Student: The target is a pyridoxamine 5'-phosphate oxidase-related FMN-binding protein from Aminomonas paucivorans: MRPPPLEGIPRVRQLLQTQRFAVLATEDPEGPYASLVGFAPREGLGVLVFATPRGTRKFGNLIRTGRGALLVDDRPASPEDLGDGAALTVLGEAREAPDREGARRVLLARHPLLEGFTASPGCALVELAVRRLLLVTRFQHVTVFAPEDLA

The starting design is a 67-residue minibinder: SKELAELIVKIIYELQQGSKLTKEKVKQLISELKDLIRRGKVSPFLRNRAEDLIEFLEMILYSFENN

A model of the two together, with the target as the first chain:
């Protein structure tokens, strides 16, 4: 497992630095629950931030369990997506951001249209602390990384 | 339905590209998504994706309406 192929590290950084949306997987009492979120990484790429209304199912699941995953995908919706696309699964630990204003700044750098919403008391800012990353590229090559590999 | 899936893909693509959105465009997209959910028999999967997207667009709309 260590060290992973260095060729994949730049692609992992690229996905986290360029993609703005991901599928969030959470543990729900009725089984796995998937939802769509806009996210942004903190500097260093070891923490991902997103916003959600406090009353959402995804927020309740994250706070109750402390666990979540993000699937980040840059594959185009076209016949060529099997050739050049990549998918990144980020496994992590979730918490409401302890520094709300810092997390807000991180998110707004990528999602400026959320300025008003993130200022409201109804907005929860969530941090996902990265524990493992799984990169799938060209025809199902799978590579696993630790967050330390991105530093 | 096919129309809903196509609209979801289009909206995600536009958001990913950082396309400029006006308040009026955001309202239009929310209305179109809701209309398609209401008009057709929609699989639970497609409904969930549409509802996630509506939620995100409503967060944007809130920002336009509450400076």
């Amino acid at each position: 497992m260590r060290p992973p192929p260095l060729e994949g590290i730049p692609r992992v950084r690229q996905l986290l630095q360029t993609q703005r949306f991901a599928v969030l997987a959470t543990e729900d009492p009725e089984g796995p629950y998937a939802s769509l979120v806009g996210f942004a990484p903190r500097e260093g790429l070891g923490v991902l931030v997103f916003a959600t209304p406090r009353g959402t199912r995804k927020f309740g699941n994250l706070i109750r369990t402390g666990r979540g995953a993000l699937l980040v995908d840059d594959r185009p919706a076209s016949p060529e997506d099997l050739g050049d696309g990549a998918a990144l699964t980020v496994l992590g630990e979730a918490r409401e951001a302890p520094d709300r204003e810092g997390a807000r700044r991180v998110l707004l750098a990528r999602h400026p249209l959320l300025e008003g919403f993130t200022a409201s008391p109804g907005c929860a800012l969530v941090e996902l602390a990265v524990r493992r990353l799984l990169l799938v590229t060209r025809f199902q090559h799978v590579t696993v990384f630790a967050p330390e590999d991105l530093a | 339905s096919k129309e809903l899936a196509e609209l979801i893909v289009k909206i995600i693509y536009e958001l990913q590209q950082g396309s400029k959105l006006t308040k009026e465009k955001v309202k239009q997209l929310i209305s179109e998504l809701k209309d398609l959910i209401r008009r057709g028999k929609v699989s639970p999967f497609l409904r969930n994706r549409a509802e996630d997207l509506i939620e995100f667009l409503e967060m944007i709309l809130y920002s336009f309406e509450n400076n």

Where do they meet?

Tutor: The site spans the target's strand residues F21 and Y33 to L36, nearby T18 to R20, P53 and K58, and the stretch from H111 to S120. The binder faces it mainly with helices 1 and 3. All structures and binding effects here are model predictions, untested by experiment.

Student: What does I12F+K20I+K25E do?

Tutor: It is predicted to be tolerated, with binding about unchanged. In helix 1, the larger F12 keeps the contact with target L36 and also reaches target F21, but binder L21 loses target L113. The starting design remains the template, the best so far, on which mutations are made.

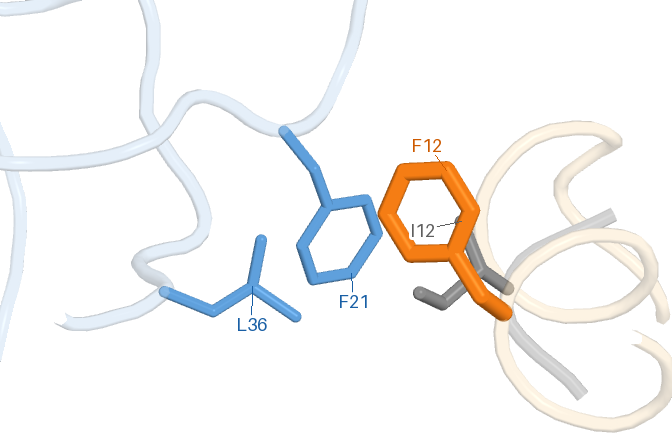
I12F beside target F21 and L36, with the old side chain gray, the new one orange and target residues blue. Dashes in these pictures mark polar contacts in a single prediction; the text follows the consensus of the predictions, so the two can differ.

Student: And G18W+D52V+M59V+Y62Q?

Tutor: This is predicted to impair binding severely, and no reliable complex emerges. In the template's helix 3, D52 hydrogen-bonds to the backbone of target L36, M59 lies against target A51, P53, L114 and F117, and Y62 covers target G116, F117 and S120. Valine lacks aspartate's polar group and methionine's reach, though no single mutation can be blamed.

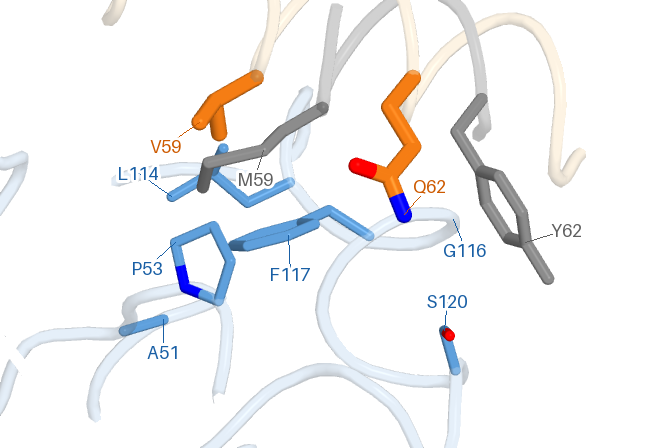
M59V and Y62Q with target A51, P53, L114, G116, F117 and S120.

Student: What about K20I+K41D+N48K?

Tutor: That set is predicted to improve binding, and becomes the template. In helix 3, N48 only grazes target Y33, whereas the longer K48 lies against it and hydrogen-bonds to target S35 and the A34 backbone, a backbone bond that binder R49 gives up. Loop positions 20 and 41 make no lasting contact, so lysine's reach is the likeliest explanation.

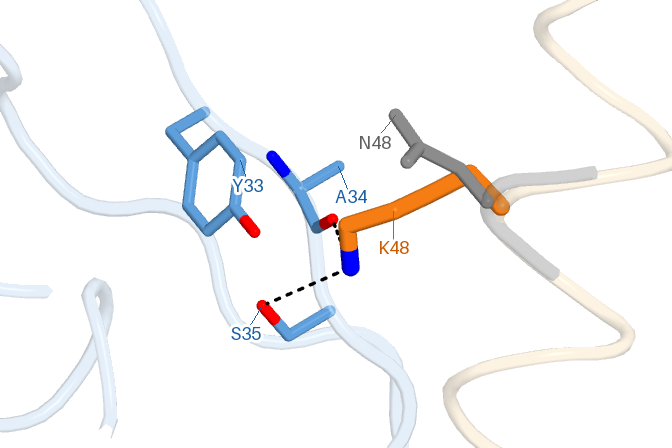
N48K with target Y33, A34 and S35.

Student: How does L29Q+L53I+F56E+F64Y fare?

Tutor: It is predicted to be damaging, so the template stays. In helix 3, F56 rests on target F21 and L114, while E56 keeps only F21. A carboxylate probably suits this greasy patch poorly. Binder K48 also loses its bond to target S35.

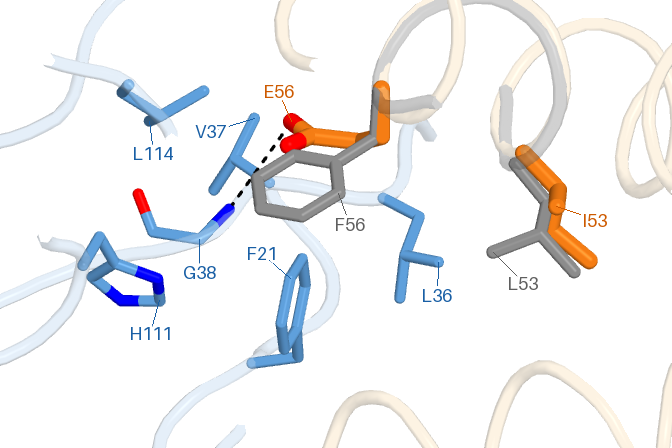
F56E and L53I near target F21, L36, H111 and L114.

Student: Next is Q16E+K48L+F56V+S63L.

Tutor: A large loss of binding is predicted, with no trustworthy pose. The template's Q16, in helix 1, hydrogen-bonds to the backbone of target T18 and R20, and S63, in helix 3, to that of target L113, G116 and F117. Glutamate lacks glutamine's donor group, leucine cannot replace the side-chain bonds of S63 or K48, and V56 offers less surface. Any of these could matter.

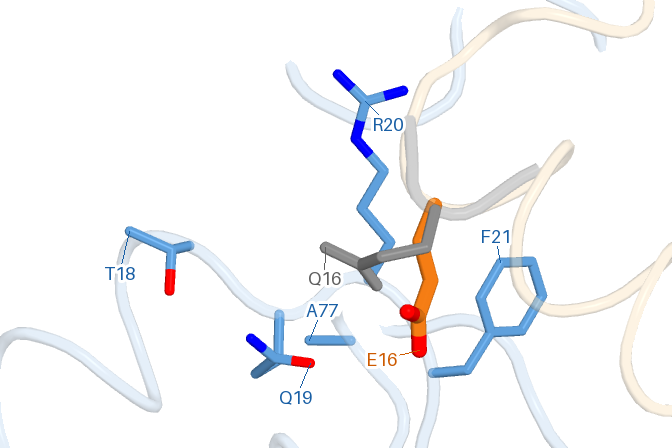
Q16E laid onto the template's pose, with target T18 to F21 and A77.

Student: What happens with Q16T+D52S+M59A+F64Y?

Tutor: It is predicted to be very damaging. The shorter T16 retains just a main-chain bond to target R20, and A59 touches only target F117, suggesting that both positions need length. S52 preserves the contacts of D52 with target S35 and L36, but binder K48 loses its hydrogen bonds.

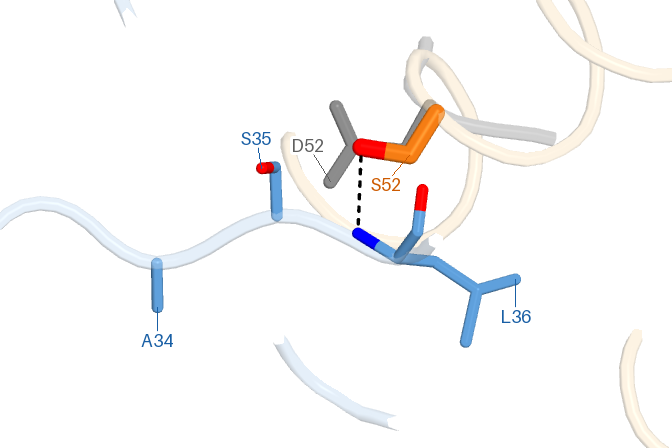
D52S with target A34, S35 and L36.

Student: And V9A+S19V+I54V+F64Y?

Tutor: This combination is predicted to be advantageous and is the new template. Y64, in helix 3, settles against target L113, which F64 only brushes. In the binder's loop, V19 comes near that leucine and I20 now packs against it. Better burial of L113 may explain the gain, but F64Y also appears in designs that fare worse, so it cannot take sole credit.

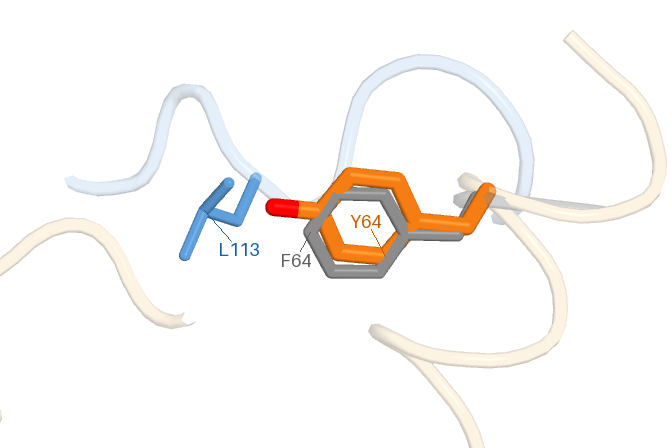
F64Y beside target L113.

Student: What does M59F+S63N+N66Q do?

Tutor: It is predicted to impair binding greatly. F59 touches the same target residues as M59, although a rigid ring may fit differently. N63 bonds to the backbone of target G116 but loses serine's bonds to target L113 and F117, perhaps because its amide is too bulky here. The template is kept.

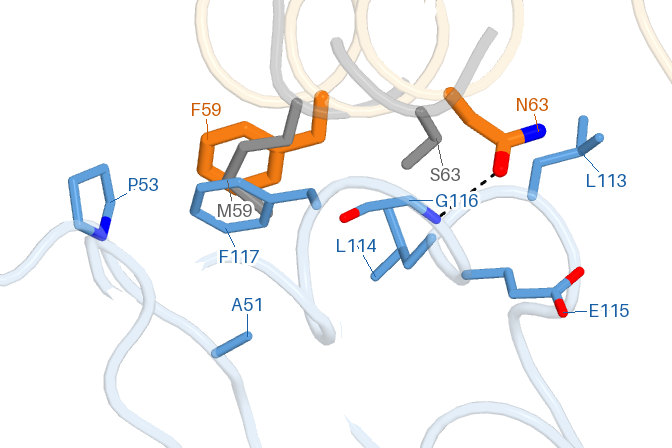
S63N and M59F with target A51, P53 and L113 to F117.

Student: How about V19I+I60V+Y62Q+S63A?

Tutor: Binding is predicted to suffer badly. V60 still meets target L113, but Q62 gives up the ring's contacts with target G116 and S120. A63, without a hydroxyl, loses serine's backbone bonds. Together with N63, this suggests that smallness and polarity both count at that position.

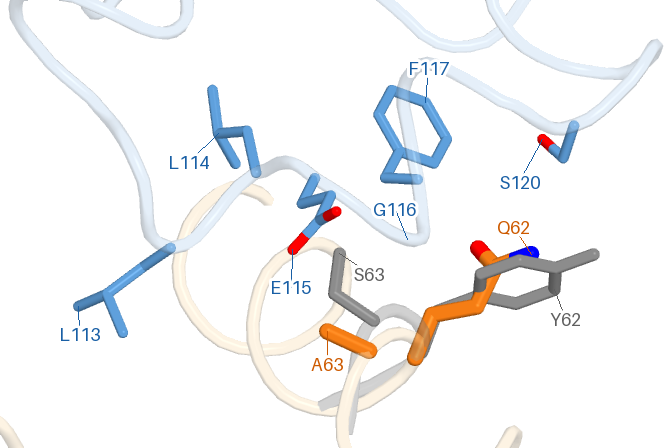
S63A and Y62Q with target L113 to F117 and S120.

Student: And L15F+D52S+F56H?

Tutor: These mutations are predicted to impair binding. F15 stays on target F21, and S52 again keeps aspartate's contacts. H56, smaller and more polar than phenylalanine, holds target F21 and L114 but loses target H111. Binder K48 loses its bond to target A34, as in the earlier D52S design, so that mutation may disturb its neighbor.

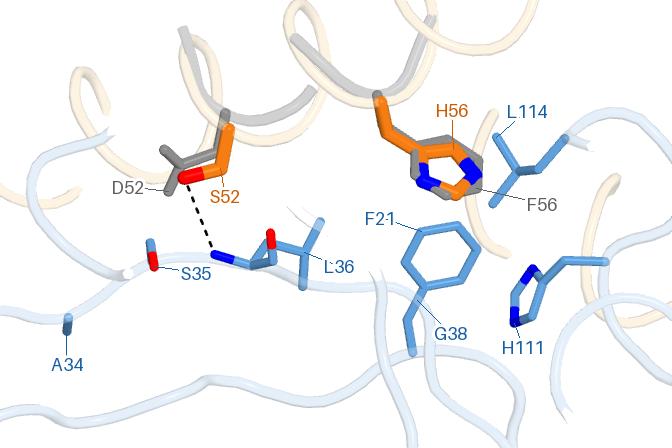
F56H and D52S with target F21, A34 to L36, H111 and L114.

Student: What of E6R+I20K+K48Q+N66H?

Tutor: That design is predicted to be damaging. Q48 hydrogen-bonds to target Y33 but lacks lysine's bonds to target A34 and S35. K20 and binder Y64 no longer sit snugly on target L113, so the loss may come from either end of the site.

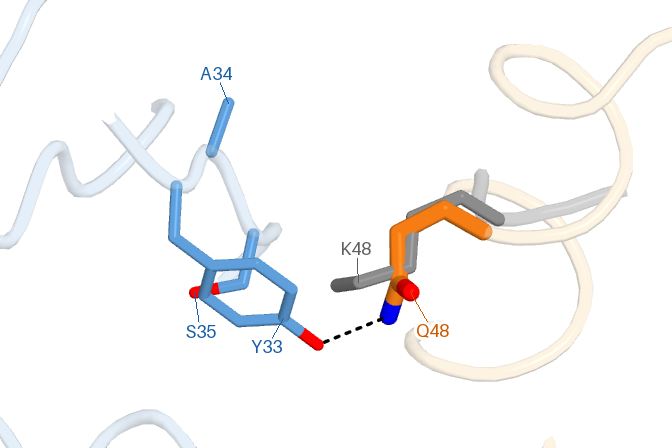
K48Q with target Y33, A34 and S35.

Student: Next is Q16L+D52S+I60N+Y62T.

Tutor: Severe damage to binding is predicted, and no dependable pose is found. L16 has no amide for the backbone of target T18 and R20, N60 puts a polar group where isoleucine meets target L113, and T62 lacks the ring that covers target G116 and F117. Their shares cannot be separated.

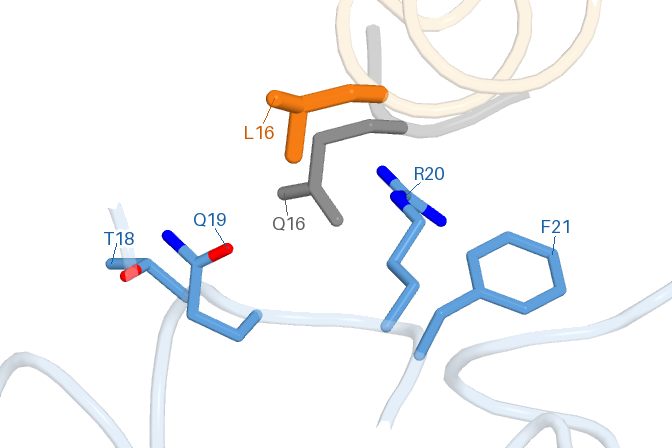
Q16L laid onto the template's pose, with target T18, Q19, R20 and F21.

Student: What about I12F+R39K+G40N+F45A?

Tutor: The set is predicted to be tolerated, without a gain, so it is not carried forward. F12 trades target L36 for target F21, one hydrophobic partner for another. The other mutated positions have no stable contact with the target.

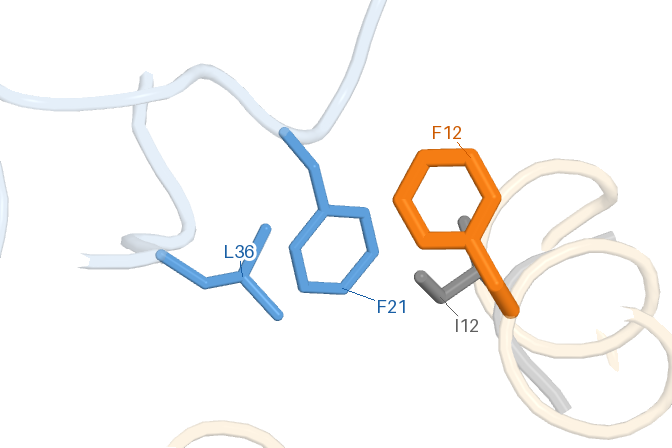
I12F with target F21 and L36.

Student: And I8A+R39K+F45A+F56Y?

Tutor: This is predicted to improve binding, and becomes the template. Y56 keeps the ring against target F21, H111 and L114, and its hydroxyl allows a hydrogen bond to H111. That bond is the probable cause, since the other mutated positions lie off the interface, though it is not isolated. Binder Y64 loses its packing on target L113.

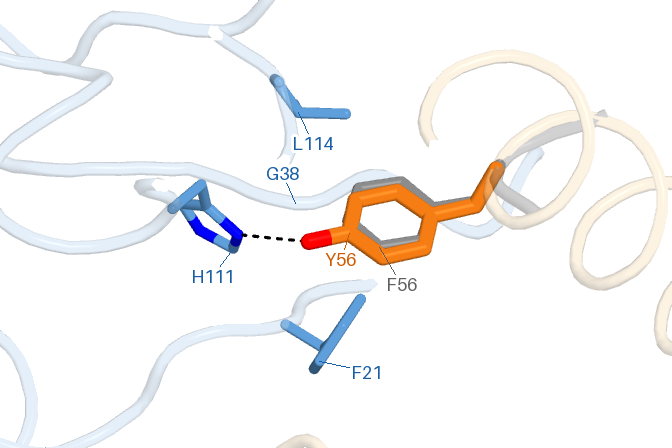
F56Y with target F21, G38, H111 and L114.

Student: How does R49L+E55R+Y56F+M59T do?

Tutor: It is predicted to be highly damaging. E55, in helix 3, forms a salt bridge with target K58 and touches target P53. R55 loses both, plausibly through charge repulsion. F56 retains only target F21, and the short T59 only target F117.

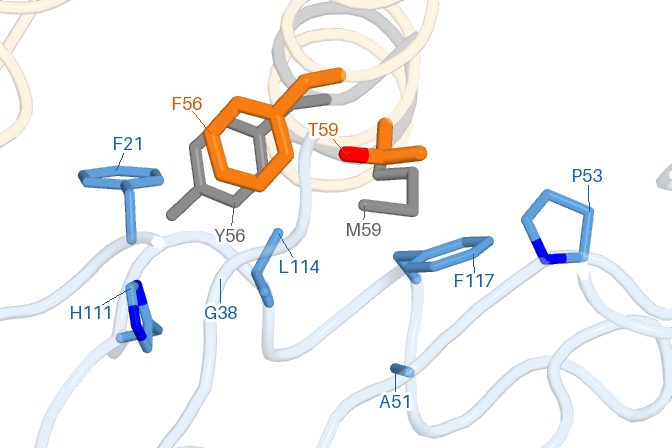
Y56F and M59T with target F21, A51, P53, H111, L114 and F117.

Student: And Q16W+G18S+K48E+E55G?

Tutor: These are predicted to impair binding drastically, leaving no credible complex. W16 puts a bulky ring where glutamine bonds to the target backbone, E48 reverses the charge beside target A34 and S35, and G55 cannot pair with target K58. Glycine may also weaken the helix.

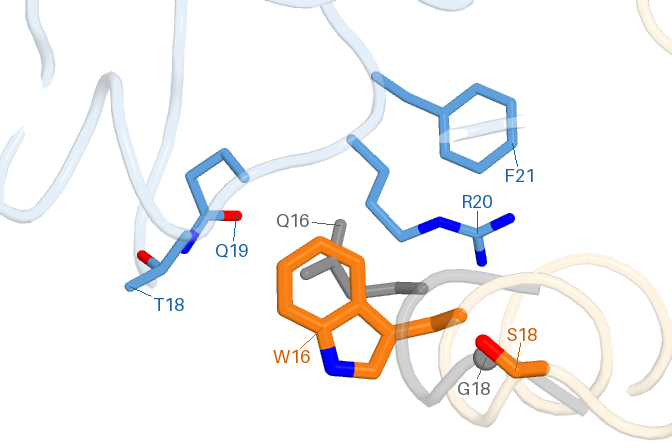
Q16W and G18S with target T18, Q19, R20 and F21.

Student: Which design is best overall?

Tutor: The one carrying K20I+K41D+N48K, then V9A+S19V+I54V+F64Y, then I8A+R39K+F45A+F56Y. It is predicted to bind far better than the start, with a confidently modelled interface. Its sequence is: SKELAELAAKIIYELQQGVILTKEKVKQLISELKDLIRKGDVSPALRKRAEDLVEYLEMILYSYENN

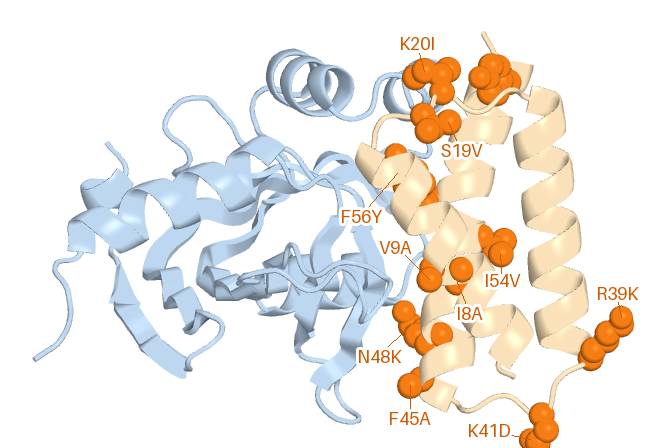
The final complex, with the target pale blue, the binder pale orange and side chains that differ from the start as orange spheres.

Student: So what does this target want from a binder?

Tutor: The predictions favor a hydrophobic core with well-placed polar groups around it. The core is binder Y56, on target F21 and L114 and bonded to H111, with a long, flexible M59 on target P53, L114 and F117. Aromatic Y62 covers target G116 to S120, and I20 and I60 cover target L113. Binder position 12 accepts isoleucine or phenylalanine.

For the polar positions, they favor Q16 at the backbone of target T18 and R20, K48 and D52 along target A34 to L36, acidic E55 opposite target K58, and a small S63 at the backbone of target L113, G116 and F117.

They disfavor designs that shorten residue 59, put charge at 56, reverse the charge at 48 or 55, remove the ring at 62, or replace Q16 or S63. Because mutations come in groups, each of these preferences is an inference.